How can a small helical protein cover a surface that mixes hydrophobic side chains with charged groups and exposed backbone? Burying the former is favorable, but the latter give up water and need partners in return. The surface here belongs to a cadherin domain-containing protein from a Cytophagales bacterium, and the binder is a 68-residue minibinder. All structures and outcomes below are computed predictions, untested by experiment.

Target: MIGFNTTILEDTPNGTVIGTVTANDLDNDPLTFAIVAGDSETTFRIDATSGEVTVANTDLLDAATTPQYVLTVEVTDGEFTAETTVVIEVDAVTGISDELLETLVAYPNPTEGMLRIRADFLVDHPEAELTVFNARGLEVPVTINRSSADQFELQLRDLVSGVYYVRVQVDGAHRNMMITKY

Starting binder: SREEARRIGELLMEFVEENDLEFEQQREVGEALEDEVEGGEEELREVLEEYSEEDAEEFYEELREILQ

This is the structural model for those sequences.
Amino acid sequence: MIGFNTTILEDTPNGTVIGTVTANDLDNDPLTFAIVAGDSETTFRIDATSGEVTVANTDLLDAATTPQYVLTVEVTDGEFTAETTVVIEVDAVTGISDELLETLVAYPNPTEGMLRIRADFLVDHPEAELTVFNARGLEVPVTINRSSADQFELQLRDLVSGVYYVRVQVDGAHRNMMITKY
Amino acid sequence: SREEARRIGELLMEFVEENDLEFEQQREVGEALEDEVEGGEEELREVLEEYSEEDAEEFYEELREILQ
């Protein structure tokens, strides 16, 4: 009898199969699977015949409240029973939305040498990192200062004229912005 | 010259915006533009035509006027 360990996001939809508990009976008797411990609110279900474990209540998945489930699964053929463990880690949905990333603006563009990159959401993200790449995809050194809580200033004067890309990385997500320098 | 670089940059940004290019498409166009400006092969027109033949022709003619 083989359980499993997995990691799911707190927004995993109802009905999603997250793994399968497997067992064999030498006499080919029908096997019945059940979750017998670790899930008092029926967050998950197990198919009694296949052993497939699914999400039953997505609304109960909350990484801050219950970051881990340790389920006890019992299999029986009516005469004998066996148990195994299923460990389910619940991770928060990470990264800021694409909609927020699209609020980033870069100006002036084209730029003579000074570039500002600004968005309101940056005030909540002091960890935000910027990297500049040339048209060939190589990182180039650029002086970058956070000029205010919602804004970066980049000094591009020493770069040759051309096409550059600024990567803004925040909370596990990123956006690339095309800039032309003259 | 510096004014030429500014005009080329404006032309590129207009093309990207008018054709709603995704990042990978922007990289392709930007690389082809730099190759053409540095005296490389004339592949830029063909790259632009994948997105719009009208905008590609307009871009290329303006680019040649700038680089005279």

The target presents V163, Y165, N176, M178 and T180 on strands, and N109, P110, E112, A135, R136 and Y182 on loops. The binder meets them with its first two helices. Each variant carries replacements in the template, the best design so far, and is compared with it.

## Variant 1

Problem: Does L12K give the binder better affinity than the template has?

Solution: No, predicted affinity is much poorer. L12, on the first helix, rests against the target's M178, whereas with lysine the binder cannot be placed reliably. The likely cost is a charge brought against a nonpolar surface. The starting design remains the template.

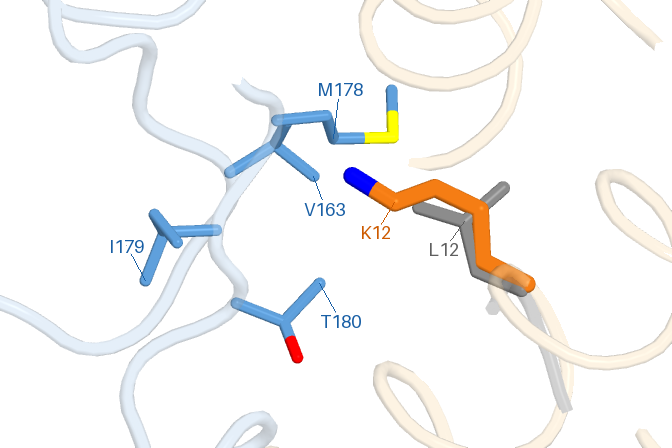
L12K is overlaid on the template's pose near target V163, M178 and T180, with the old side chain gray, the new one orange and the target's residues blue. Throughout, dashed lines are the polar contacts of just the one model drawn; some don't hold up in repeat predictions, and the text doesn't count them.

## Variant 2

Problem: Which way does affinity move with R2Y and E34F?

Solution: Sharply downward in the prediction, with no dependable binding arrangement. In the template, R2 forms a salt bridge with target E112, and E34, on the second helix, hydrogen-bonds to the backbone of target V163. Neither aromatic replacement carries the original charge, and either could be responsible.

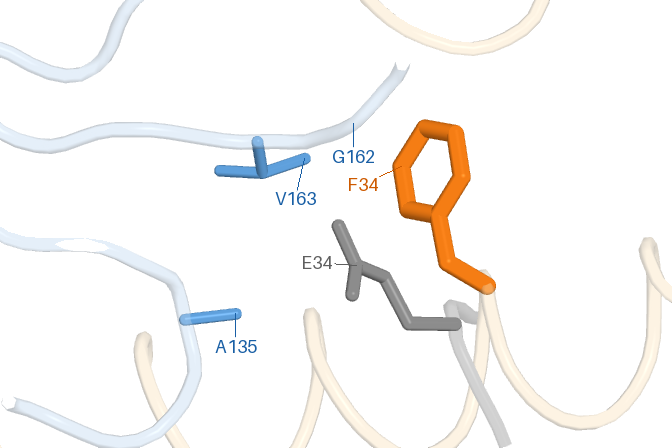
E34F is shown beside target A135, G162 and V163.

## Variant 3

Problem: Do A5V and R27V disrupt association with the target?

Solution: Yes, association is predicted to be badly disrupted, leaving the binder's position uncertain. A5 normally touches target Y182, and R27 lies along target Y165. Valine may crowd the first contact or fall short of the second, and it suits helices less well than either original.

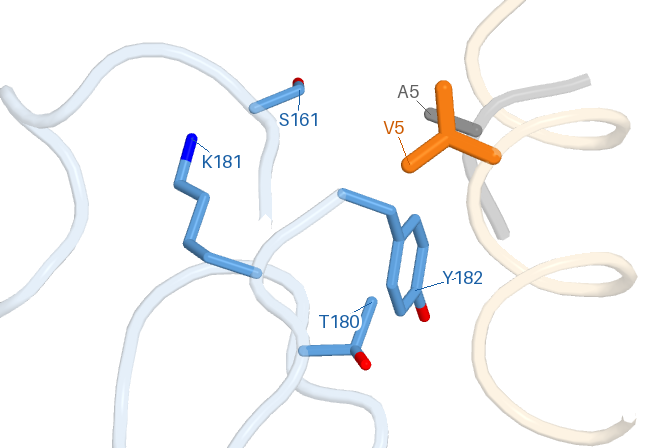
A5V is shown near target S161, T180 and Y182.

## Variant 4

Problem: Is binding tighter or looser after E34F alone?

Solution: Far looser, as modelled, and no convincing complex emerges. This replacement is therefore enough to account for variant 2. Phenylalanine might seem to suit the target's nonpolar A135 and V163, but it cannot keep the hydrogen bond to the V163 backbone, which plausibly anchors the second helix.

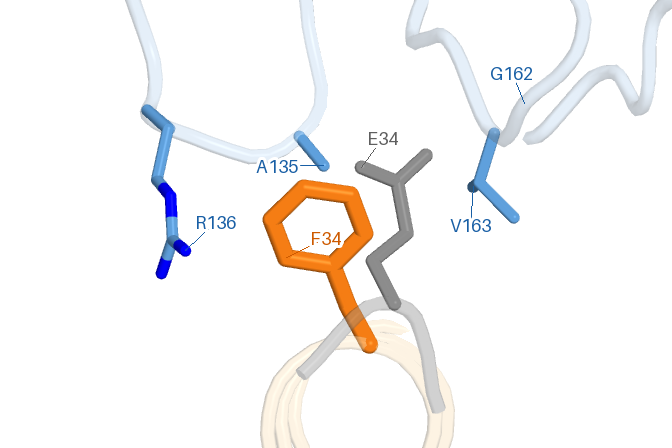
E34F is shown among target A135, R136, G162 and V163.

## Variant 5

Problem: Would M13L hurt how the binder sticks to the target?

Solution: No, it is predicted to help greatly. Leucine keeps methionine's contacts with target N109, M178 and T180 and also reaches P110. Elsewhere, binder L12 now meets V163, V16 meets M178, and E31 lies against R136. The branched, less flexible side chain seems to seat the first helix more snugly. This variant becomes the template.

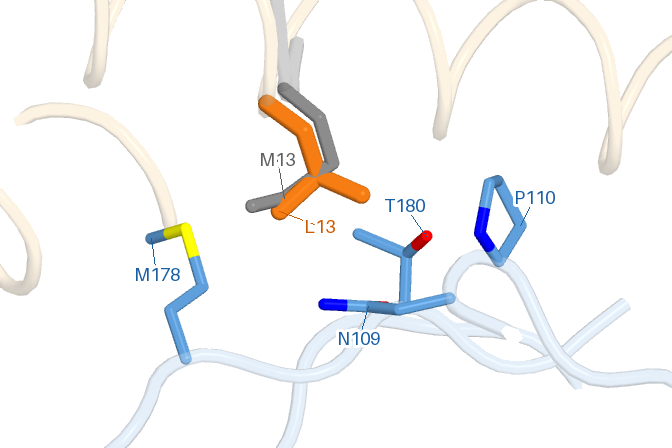
M13L is shown with target N109, P110, M178 and T180.

## Variant 6

Problem: Are R2V, A5W and L12R worth making together?

Solution: Probably not; binding is predicted to fall steeply, and no reliable pose is found. The set removes the salt bridge to target E112, puts a large ring where alanine meets Y182, and brings a charge to V163 and M178. The last echoes L12K, but the effects cannot be separated.

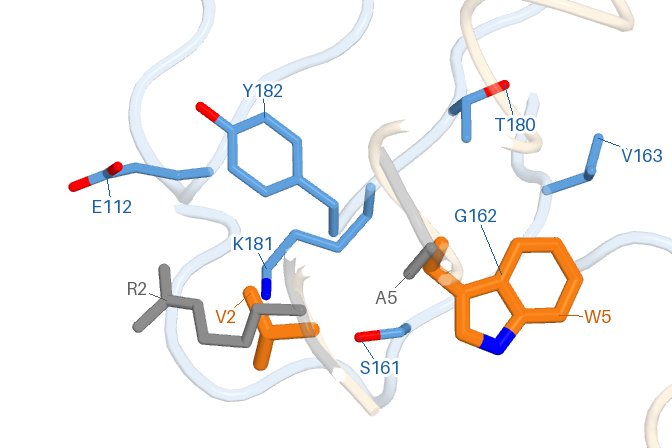
A5W and R2V are shown near target E112, T180 and Y182.

## Variant 7

Problem: Do R2M, R6Y and R27S improve on the template's affinity?

Solution: No, computed affinity is far poorer, and the complex is ill-defined. In the template, these arginines meet target E112, Y182 and Y165, respectively. Methionine cannot form the salt bridge, tyrosine is stiffer than arginine, and serine offers little surface to a ring. Any of these could matter.

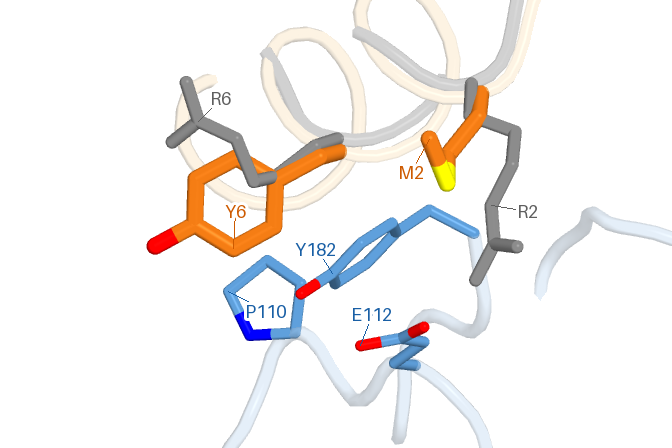
R6Y and R2M are overlaid on the template's pose near target P110, E112 and Y182.

## Variant 8

Problem: Where do R2H and F23M take the affinity?

Solution: A long way down, by prediction, with no settled placement for the binder. Histidine is shorter than arginine and mostly neutral, making it a doubtful partner for target E112. Methionine removes the ring that F23, on the second helix, sets against target Y165 and N176. Both losses may contribute.

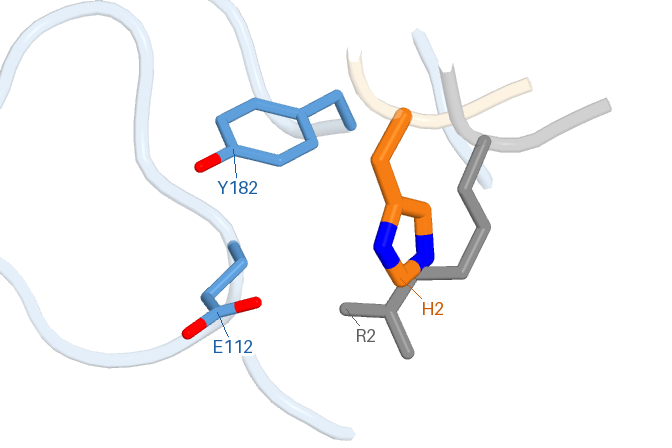
R2H is shown beside target E112 and Y182.

## Variant 9

Problem: Is association disrupted by G9N, E34D and D35N?

Solution: Yes, severely in the model, which finds no trustworthy arrangement. Binder G9 only grazes target P110 and T180, so asparagine may lack room. Aspartate at 34 keeps the charge but may not reach the V163 backbone, while D35N gives up a salt bridge with target R136. Chemically mild replacements can add up to a large change.

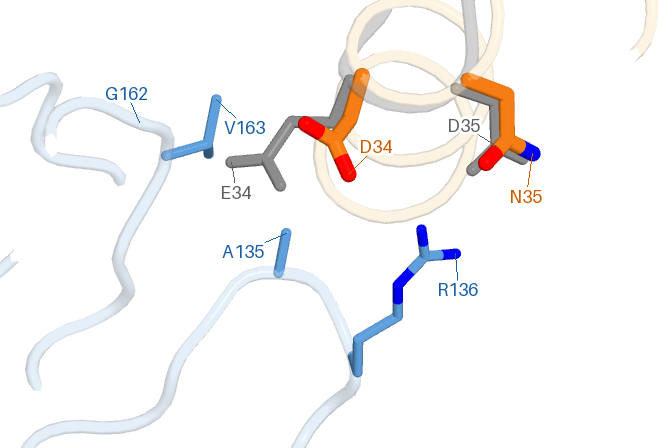
E34D and D35N are overlaid on the template's pose near target A135, R136 and V163.

## Variant 10

Problem: Do G39N and Y60M tighten or loosen binding?

Solution: They tighten it, according to the prediction. Neither position 39, in the second helix, nor position 60, in the fourth, touches the target consistently before or after. The contacts do not explain the gain, though an effect on the binder's own fold is possible. Both replacements enter the template.

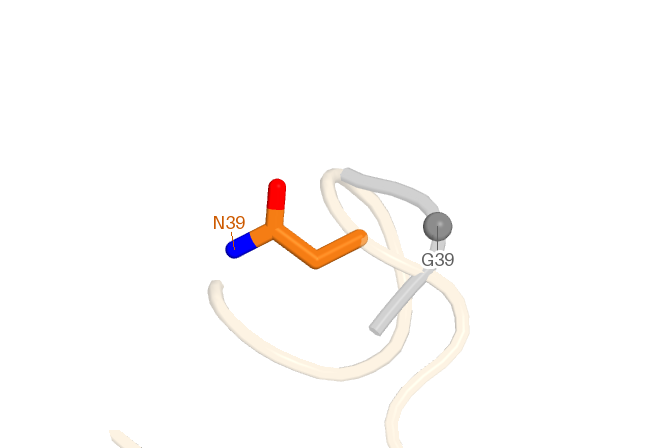
G39N is shown, with no target residue close enough to be drawn.

## Variant 11

Problem: Would E4Q, R27Q and E31I weaken the binder's hold?

Solution: No, little effect is predicted. Q27 still lies on target Y165 and adds a hydrogen bond to it involving the backbone. I31 touches target R136 but loses glutamate's salt bridge, and binder E34 slips off A135. Position 4 stays clear of the target. Gains and losses may cancel, and the template is unchanged.

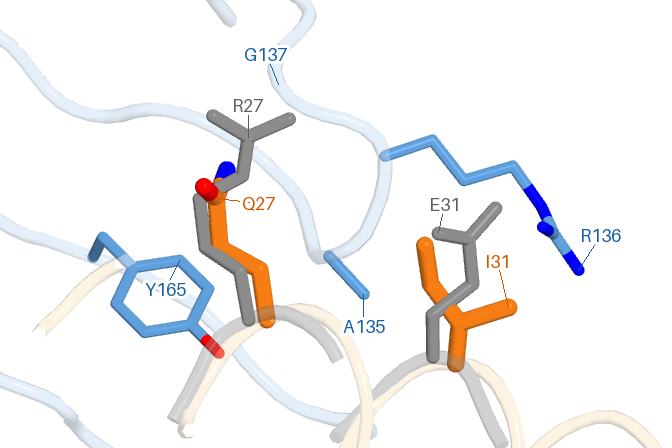
R27Q and E31I are shown with target A135, R136 and Y165.

## Variant 12

Problem: Is it worth introducing R2L, E10M and L13I?

Solution: Probably not; a large drop in binding is predicted. L2 still touches target Y182 and M10 still touches P110, but the salt bridge with E112 is gone. I13 also loses leucine's contact with target M178, perhaps because it branches closer to the backbone. These losses are plausible causes, although neither is isolated.

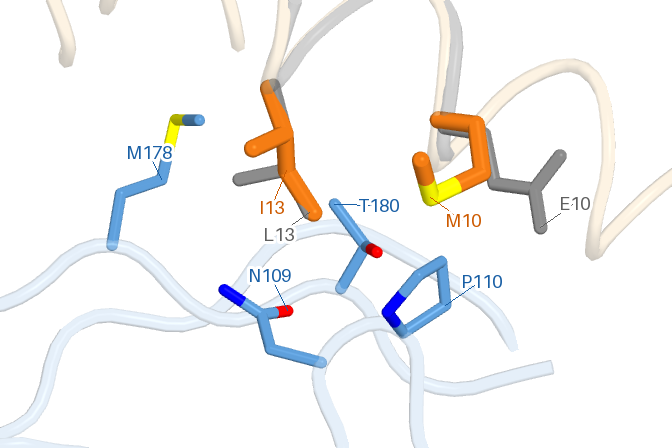
L13I and E10M are shown with target N109, P110, M178 and T180.

## Variant 13

Problem: Do I8A and R27Q give better affinity than the template?

Solution: No, predicted affinity is poorer. Q27 again hydrogen-bonds to target Y165, but binder Q26 loses contact with M178. Position 8 has no lasting target contact, so alanine might act by weakening the first helix's support within the binder. The added hydrogen bond does not guarantee a gain.

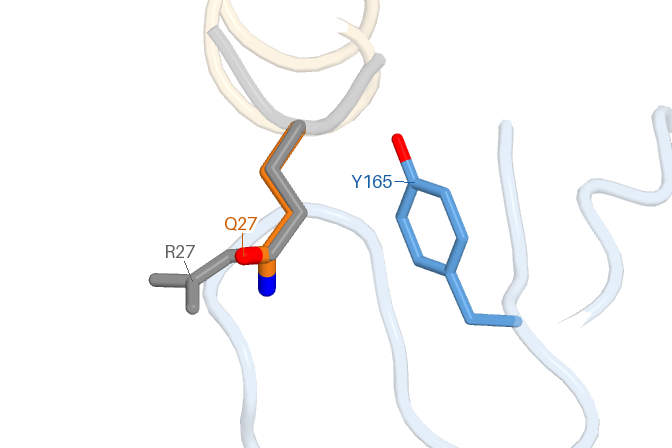
R27Q is shown beside target Y165.

## Variant 14

Problem: In which direction do A5I and L12F shift affinity?

Solution: Steeply downward, as computed, and the binder finds no clear seat. Both replacements stay hydrophobic but add bulk, at position 5 against target Y182 and at position 12 against V163 and M178. Crowding at either spot is a reasonable guess.

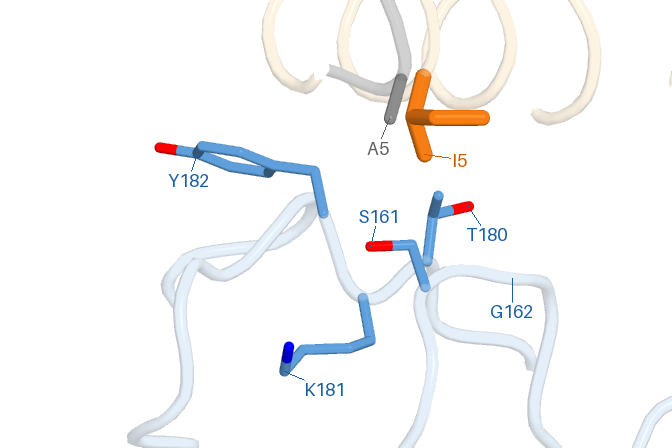
A5I is shown near target S161, T180 and Y182.

## Variant 15

Problem: Do R27Q, E31I and V37I disrupt association?

Solution: No, association is predicted to be promoted. As in variant 11, Q27 hydrogen-bonds to target Y165, I31 lies against R136 without a salt bridge, and E34 leaves A135. This variant has V37I and lacks E4Q, yet neither position steadily touches the target, so the contacts leave the difference unexplained. All three replacements join the template.

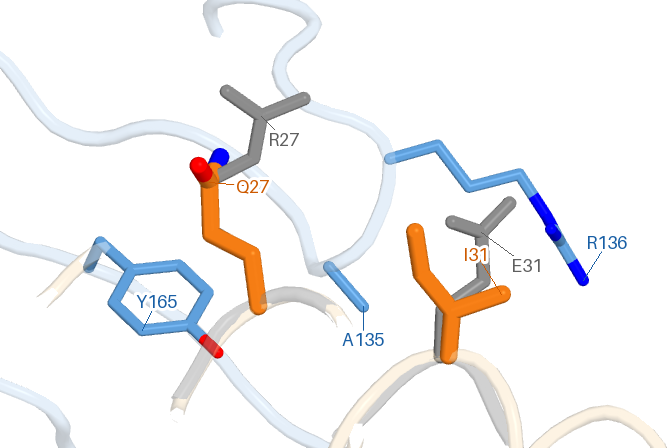
R27Q and E31I are shown near target A135, R136 and Y165.

## Variant 16

Problem: Is binding tighter or looser with E4Q, E14R and L33F?

Solution: Neither, really, in the prediction. Positions 4 and 14 stay off the target. F33 reaches target V163, and binder E34 gains contact with A135 and V163, but L12 loses V163 and Q26 loses M178. The ring appears to redistribute the packing without improving it, and the template stands.

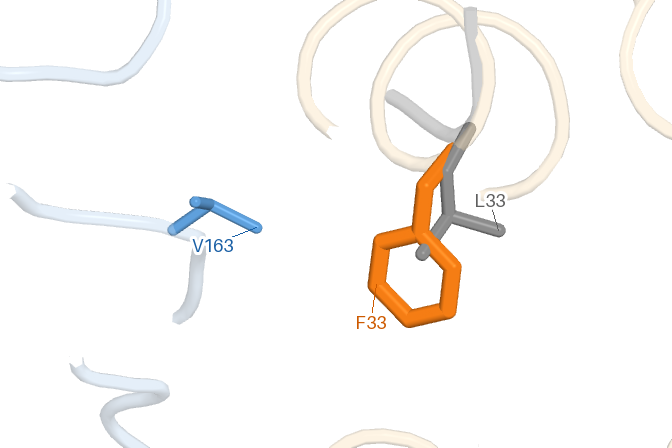
L33F is shown beside target V163.

## Variant 17

Problem: Would L12E hurt the binder's grip on the target?

Solution: Yes, it is predicted to hurt badly, and no credible complex remains. Glutamate replaces the leucine that covers target V163 and M178. Since lysine alone also causes a large predicted loss, this hydrophobic patch seems to reject charge of either sign.

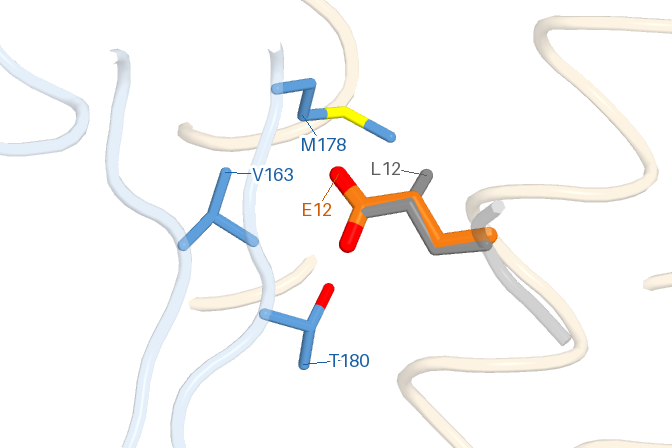
L12E is shown near target V163, M178 and T180.

## What the target wants

The best design is variant 15, which carries M13L, R27Q, E31I, V37I, G39N and Y60M and is predicted to bind far better than the start.

Final binder: SREEARRIGELLLEFVEENDLEFEQQQEVGIALEDEIENGEEELREVLEEYSEEDAEEFMEELREILQ

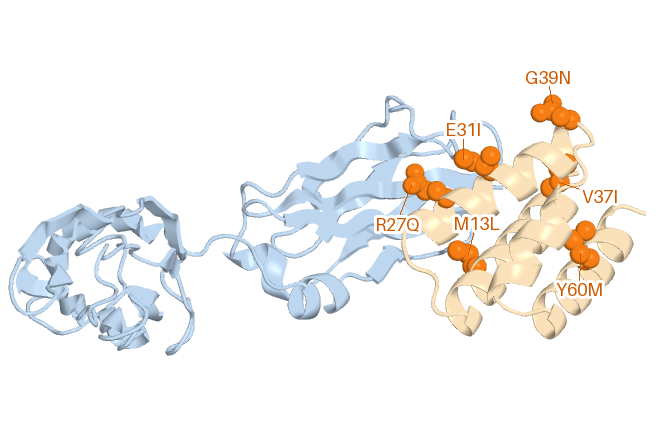
The final complex is shown with the target pale blue, the binder pale orange and the side chains that differ from the start as orange spheres.

The predictions favor a hydrophobic center, with binder L12, L13 and V16 gathered around target M178. The clearest evidence is for leucine over methionine at 13 and against charge at 12. On the second helix, they favor keeping E34 for its hydrogen bond to the target's V163 backbone and avoiding phenylalanine there.

Other preferences are less certain because the replacements come in groups. Every variant that removes R2, the partner of target E112, or enlarges A5, beside target Y182, fares much worse. R6 against Y182, F23 against Y165 and N176, and D35 paired with R136 are also best left in place. Binder position 27 can meet Y165 with arginine or glutamine, and position 31 can meet R136 with glutamate or isoleucine. Overall, the predictions favor closely fitted nonpolar side chains at the center, flanked by polar partners for the target's charges and exposed backbone.